Reading a designed minibinder against a HEAT repeat protein, one mutation at a time

The target here is a HEAT repeat domain-containing protein from Nocardioides, possibly just one domain of it. HEAT repeats are pairs of helices that stack side by side into an elongated scaffold.

Target sequence: MSPDQQHLVFTLGKHDLADALGVGDVSSWAWEELAGARSAQDPATVEASLKLGDAFGYDHRWCDPLADLLGQDWHTRHEDVAFMLGRVGCVDAVPALVGATRWVPDYLDYDESRQLAVKAIHSLGRIPADEARDALQALLSHEDHALRPRVRRVLDRRTDVEGVDP

The site is a mixed surface. Its acidic residues include target Glu47, Asp54, Glu79, Asp80 and Asp111, and its basic ones include target Lys14, Lys51, Arg77, Arg87, Lys119 and Arg126. Between them lie greasy and aromatic side chains, notably target Phe10, Phe83, Tyr107 and Tyr110. Most of this is on helices, with a few loop residues such as target Arg77 and Asp111.

The binder is a 65-residue minibinder that meets the site with its second and third helices.

Starting design: MKSIVDIILEDGRMTRDELRDFLQSMERFADFMRDEARKKGDKDVAKKYSSFKWALRYMLDELED

On binder helix 2, Asp21 hydrogen-bonded to target His15, Asp31 paired with Lys51 and Asp35 with Arg77, while Arg38 lay against Tyr107. On binder helix 3, Lys43 rested on target Tyr110, Lys53 paired with Asp80, Trp54 sat among Glu79, Asp80, Phe83 and Lys119, Arg57 paired with Asp54, and Asp61 paired with Arg87 and Arg126. Every structure and binding change described below is a computational model's prediction, not a laboratory observation.

The first candidate carried E27D, Y58F and D65G. Binder Glu27 (helix 2) sat near the like-charged target Asp54 and Asp80, Tyr58 (helix 3) lay on Phe83, and Asp65, at the chain end, just reached Arg87. With these mutations in place, the binder was predicted to bind the target far more loosely, so the working design stayed as it was. Asp27 now paired with target Lys51 and Phe58 still covered Phe83, also reaching His122. Gly65 touched nothing, and binder Asp21 lost its bond to His15. Those small losses don't explain so large a drop.

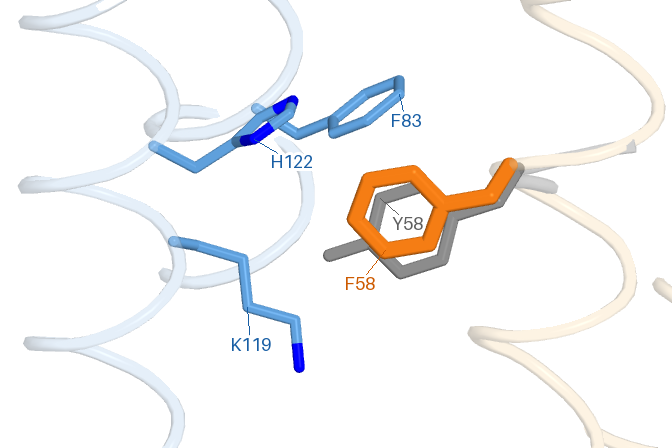
Close-up of Y58F, with the old side chain in gray, the new one in orange and target residues Phe83, Lys119 and His122 in blue. Throughout, dashed lines are the polar contacts of just the one model drawn; a bond that most other predictions lack is treated as absent in the text.

The next candidate combined R28G, R57F and D65S. Binder Arg28 (helix 2) made light contact around target Phe10 and Lys51, Arg57 paired with Asp54 while lying on Phe83, and Asp65 grazed Arg87. The variant's engagement with the target likely faded badly, and it was not carried forward. Phe57 sat against target Phe83, Lys119 and His122, but Gly28 and Ser65 touched nothing. The pose shifted, and binder Asp31 lost its pairing with Lys51. A likely factor is that Phe57 has no charge to offer target Asp54.

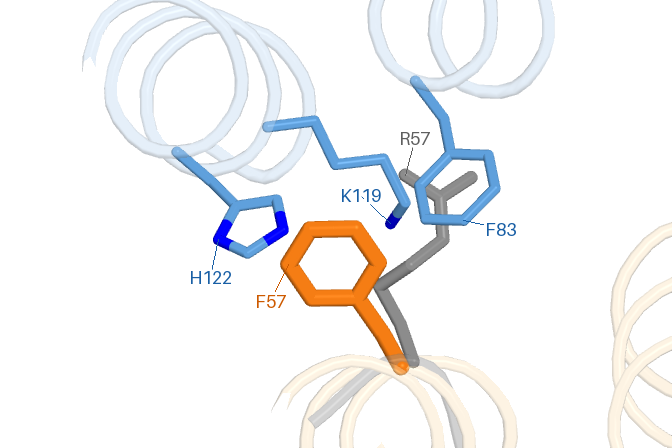
Close-up of R57F, the old binder laid onto the new pose, with target residues Phe83, Lys119 and His122.

Then came R28Y, R34Q and R38K, all on binder helix 2. Arg28 was the light contact just described, Arg34 sat near the like-charged target Arg77, and Arg38 lay on Tyr107. The R28Y/R34Q/R38K variant — drop; it was predicted to bind the target far worse. Tyr28 rested on target Lys51, while Gln34 only brushed Tyr110 and Lys38 only brushed Tyr107 and Tyr110. The weaker cover over Tyr107 may have contributed, but the three mutations can't be separated.

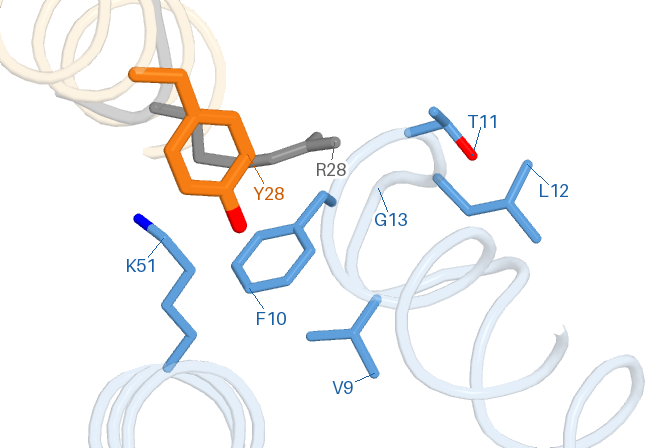
Close-up of R28Y, with target residues Val9, Phe10, Thr11, Leu12, Gly13 and Lys51.

Another candidate took R38A, K47S and W54Y. Binder Arg38 covered target Tyr107, Lys47 (helix 3) lightly touched Tyr110, and Trp54 filled the space among Glu79, Asp80, Phe83 and Lys119, with a hydrogen bond to Glu79. Tagged R38A/K47S/W54Y; the binder was now predicted to bind the target far less readily, and the working design was unchanged. The model could not place this complex reliably, so there are no new contacts to read. All three replacements are smaller, and lost bulk is a plausible reason.

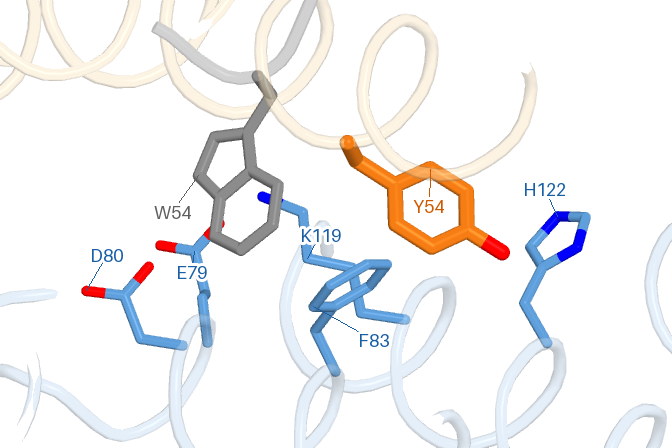
Close-up of W54Y, with target residues Glu79, Asp80, Phe83, Lys119 and His122.

R57E, Y58F and E64Q followed, all on binder helix 3. Arg57 paired with target Asp54, Tyr58 lay on Phe83, and Glu64 grazed Arg87. The trio yielded a binder that, compared to the working design, was predicted to grip the target far less firmly, and it was set aside. Again no trustworthy pose came out. The likeliest problem is Glu57, which would put a negative charge where the binder had been meeting target Asp54 with a positive one.

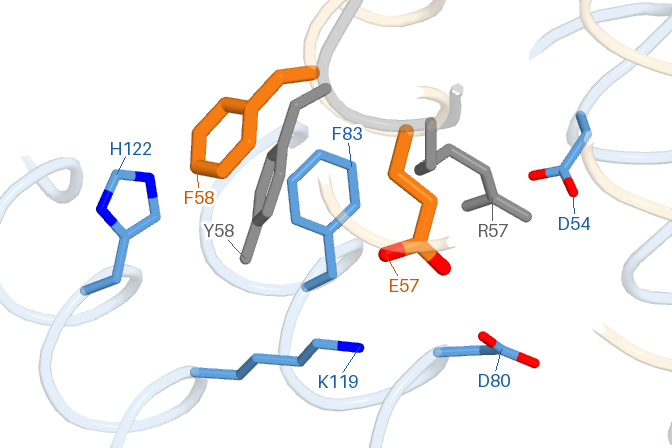
Close-up of R57E and Y58F, with target residues Asp54, Asp80, Phe83, Lys119 and His122.

The next set was D31E, D35E and E64R. Binder Asp31 paired with target Lys51, Asp35 paired with Arg77 but sat near Glu47, and Glu64 grazed Arg87. Once these mutations were in, the binder was predicted to bind the target more loosely, and they were not kept. The pose shifted: Glu31 now paired with target Arg77, and Glu35 had no steady partner. Arg64 hydrogen-bonded to the backbone of target Tyr58, yet sat near Arg87. That like-charge approach may have hurt.

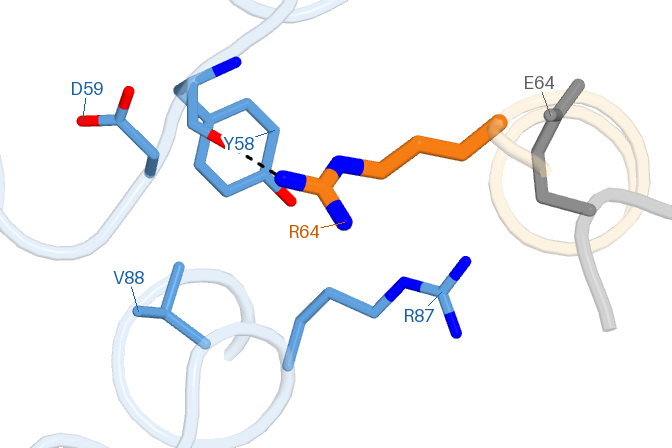
Close-up of E64R, with target residues Tyr58, Asp59, Arg87 and Val88.

D31N, K43R and R57L came next. Binder Asp31 paired with target Lys51, Lys43 (helix 3) rested on Tyr110, and Arg57 paired with Asp54. The variant's engagement with the target likely faded sharply, so the working design held. The pose was too uncertain to read. Two of the mutations remove a charge that had an opposite partner on the target, which is probably part of the story.

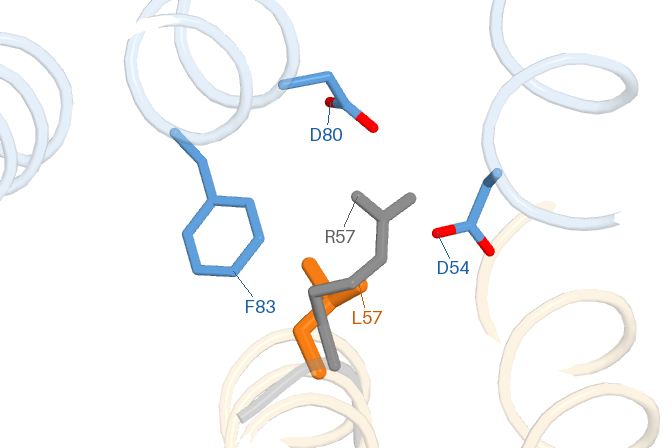
Close-up of R57L, the variant laid onto the earlier design's pose, with target residues Asp54, Asp80 and Phe83.

The following candidate had D21E, K43Y and S50R. Binder Asp21 hydrogen-bonded to target His15, Lys43 rested on Tyr110, and Ser50 (helix 3) made only slight contact with Glu79 and Tyr110. The D21E/K43Y/S50R variant — keeper; it was predicted to bind the target better, and became the working design. Glu21 lost its contact, but Tyr43 stayed on target Tyr110, and Arg50 paired with Asp111 and lay along Gln115. The new charge pair at 50 is a reasonable explanation, though nothing isolates it from K43Y.

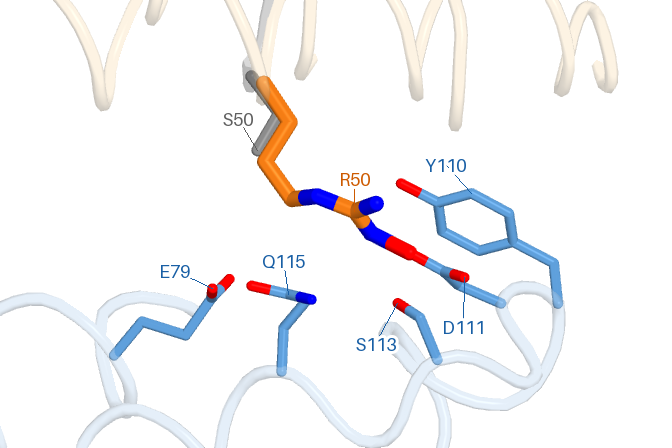
Close-up of S50R, with target residues Glu79, Tyr110, Asp111, Ser113 and Gln115.

On that new base, E21L, R28F and R57M were made. Binder Glu21 had no steady contact, Arg28 now lay on target Phe10 and hydrogen-bonded to its backbone, and Arg57 still paired with Asp54. Tagged E21L/R28F/R57M; the binder was now predicted to bind the target less readily, and the mutations were dropped. Leu21 only skimmed target Gly13. Phe28 kept Phe10 but lost the hydrogen bond, and Met57 just touched Asp80 and Met84. Losing the positive charge at 57 likely mattered.

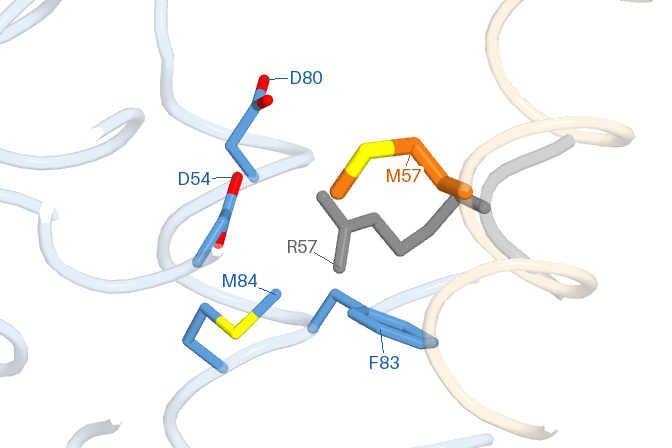
Close-up of R57M, with target residues Asp54, Asp80, Phe83 and Met84.

D17G, R28I and D61E were next. Binder Asp17 (helix 2) touched nothing, Arg28 was bonded to target Phe10 as before, and Asp61 (helix 3) lay on Phe83 and paired with Arg87 and Arg126. The set yielded a binder that, compared to the working design, was predicted to grip the target about as firmly, so it was not carried forward. Ile28 rested on target Phe10 and Lys51, and Glu61 kept both charge pairs. Keeping the negative charge at 61 probably helps explain the tie.

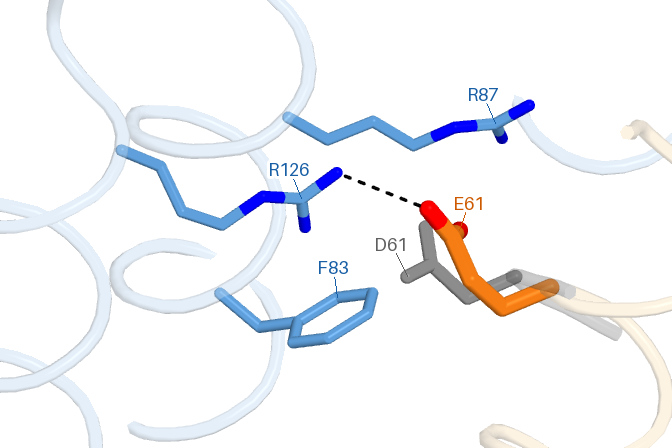
Close-up of D61E, with target residues Phe83, Arg87 and Arg126.

Then E27A, R28A and K47Y. In the working design, binder Glu27 paired with target Lys51, Arg28 held Phe10, and Lys47 lay on Tyr110 and Asp111. With all three in place, the binder was predicted to bind the target far more loosely, and the working design stayed. Ala27 and Tyr47 had no steady contact, and Ala28 merely skimmed target Lys51. Three contacts went at once, including the charge pair from Glu27, so the drop is unsurprising but can't be divided up.

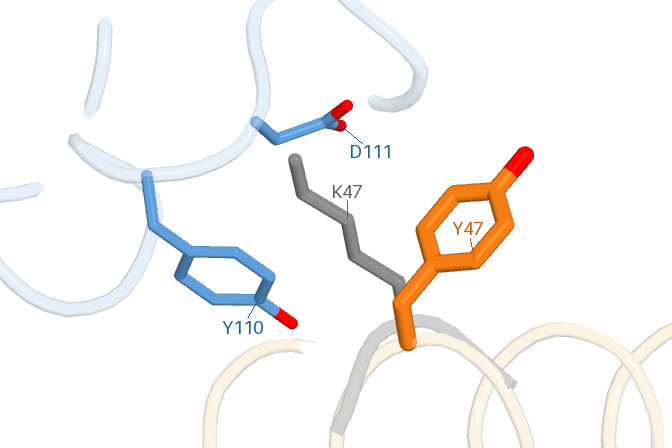
Close-up of K47Y, with target residues Tyr110 and Asp111.

R50K, K53Y and E64Q were all on binder helix 3. Arg50 paired with target Asp111, Lys53 with Asp80, and Glu64 grazed Arg87. The variant's engagement with the target likely remained about steady, and it was not adopted. Lys50 paired with both target Glu79 and Asp111, Tyr53 replaced the charge pair with a hydrogen bond to Asp80, and Gln64 lay against Arg87. Each position kept a suitable partner, which fits a tie.

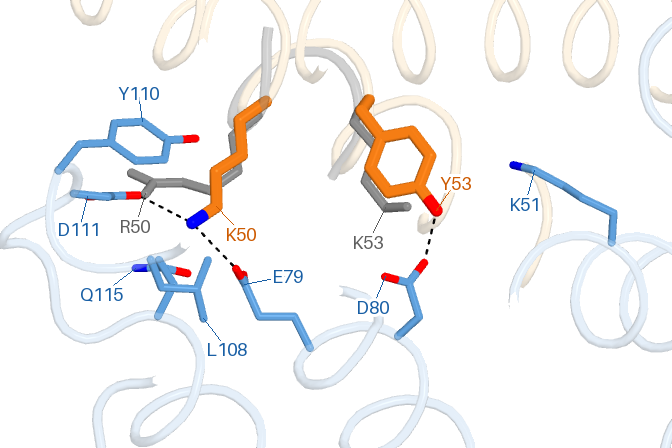
Close-up of R50K and K53Y, with target residues Lys51, Glu79, Asp80, Leu108, Tyr110, Asp111 and Gln115.

Q24L, V45T and Y58D came after. Binder Gln24 (helix 2) hydrogen-bonded to the backbone of target Asp54, Val45 (helix 3) touched nothing, and Tyr58 lay on Phe83. The Q24L/V45T/Y58D variant — no real gain, no real loss in predicted binding, so it was left out. Leu24 settled on target Ala55 and Asp58 lost Phe83. Meanwhile binder Asp17 bonded to His15, and Arg20 to the backbone of Asp54. Those gains may have offset the loss at 58.

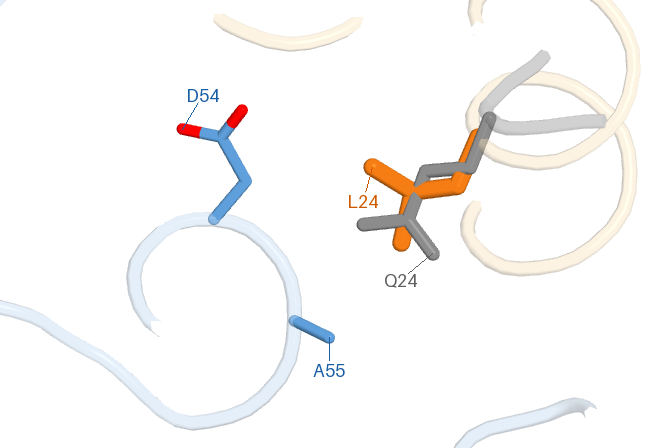
Close-up of Q24L, with target residues Asp54 and Ala55.

The next candidate was Q24L, R50K and R57K. Binder Gln24 bonded to the backbone of target Asp54, Arg50 paired with Asp111, and Arg57 paired with Asp54 and lay on Phe83. Tagged Q24L/R50K/R57K; the binder was now predicted to bind the target more readily, and it became the working design. Leu24 lay on target Asp54 and Ala55, Lys50 paired with Glu79 and Asp111, and Lys57 with Asp54 and Asp80. Two lysines each facing two acids is a likely reason. Q24L and R50K had each appeared in a tied set, but R57K was never tested apart from them.

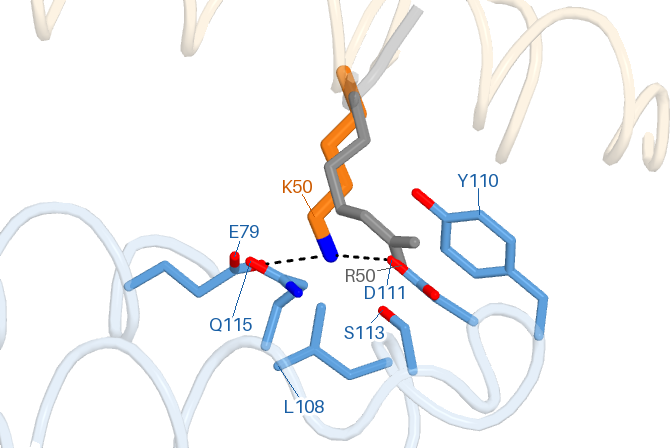
Close-up of R50K, with target residues Glu79, Leu108, Tyr110, Asp111, Ser113 and Gln115.

D17N, A46R and E64R were then tried. Binder Asp17 now bonded to target His15, Ala46 (helix 3) sat on Tyr110, and Glu64 lay on Arg87, with its backbone bonded to that residue. The trio yielded a binder that, compared to the working design, was predicted to grip the target far less firmly, and it was rejected. Asn17 lost His15, and Arg46 stayed on target Tyr110 and bonded to the backbone of Tyr107. Arg64 faced target Arg87 and Arg126, a likely like-charge penalty.

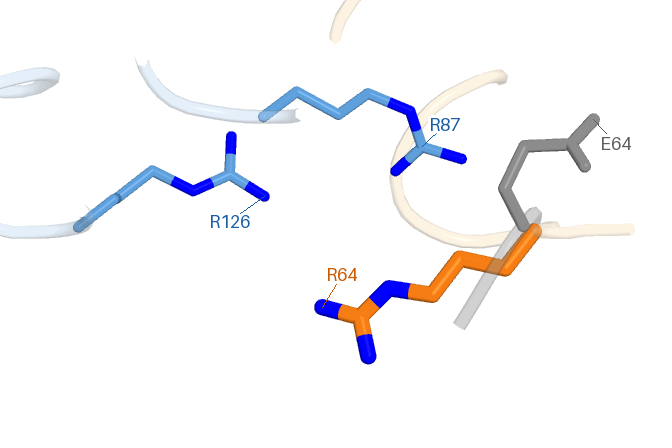
Close-up of E64R, with target residues Arg87 and Arg126.

R28N, M33Q and K50R followed. Binder Arg28 lay on target Phe10 and Lys51, Met33 (helix 2) touched nothing, and Lys50 paired with Glu79 and Asp111. Once these were in, the binder was predicted to bind the target about as before, so the working design was kept. Asn28 held the same two neighbors, and Arg50 kept target Asp111 and gained Gln115 but let go of Glu79. Either positive side chain seems to suit position 50.

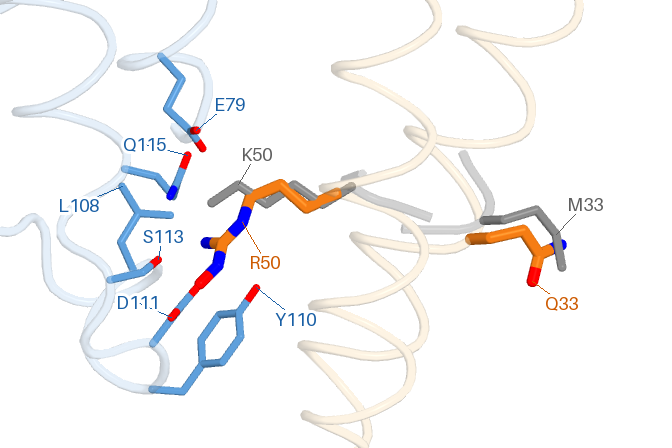
Close-up of K50R and M33Q, with target residues Glu79, Leu108, Tyr110, Asp111, Ser113 and Gln115.

That leaves the Q24L/R50K/R57K candidate as the best overall, predicted to bind far better than the start. It differs from the starting design by D21E, Q24L, K43Y, S50K and R57K.

Final design: MKSIVDIILEDGRMTRDELREFLLSMERFADFMRDEARKKGDYDVAKKYKSFKWALKYMLDELED

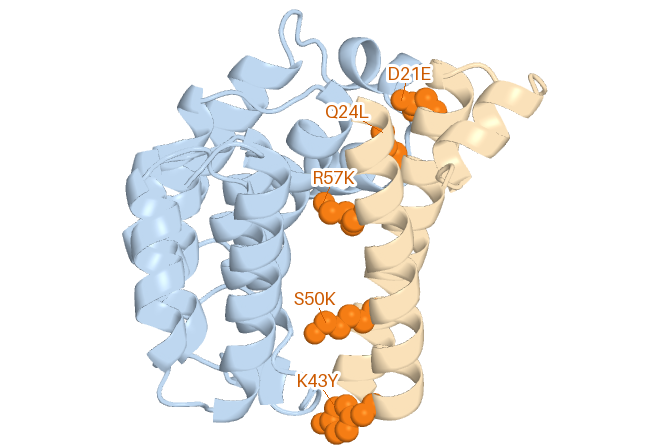
The whole final complex, target in pale blue and binder in pale orange, with the side chains that differ from the start shown as orange spheres.

So what does this target want? The predictions favor a positive side chain at binder 50, facing target Asp111 and, with lysine, Glu79 too. They also favor one at 57, facing target Asp54. Phe, Glu, Leu and Met at 57 all sat in losing sets, though never alone. Binder 61 wants a negative charge for target Arg87 and Arg126, and Asp or Glu would do. At 64, Glu is safe, Gln appeared in one tie and one heavy loss, and Arg lost both times, so avoid a positive charge there.

On helix 2, keep the acids at 27, 31 and 35, which meet target Lys51 and Arg77; every set that changed them lost. Keep Arg38 over target Tyr107, Trp54 in its pocket, and an aromatic at 43 on Tyr110, with the caveat that these too were only tested in combinations. Leu24 suits the patch by target Ala55.

Some positions look forgiving. Binder 28 tolerated Ile and Asn, although Gly, Ala, Tyr and Phe were all in losing sets, and Tyr at 53 came out level. Position 58 is a puzzle: Phe appeared in two heavy losses and Asp in a tie, so the contact with target Phe83 doesn't settle what belongs there.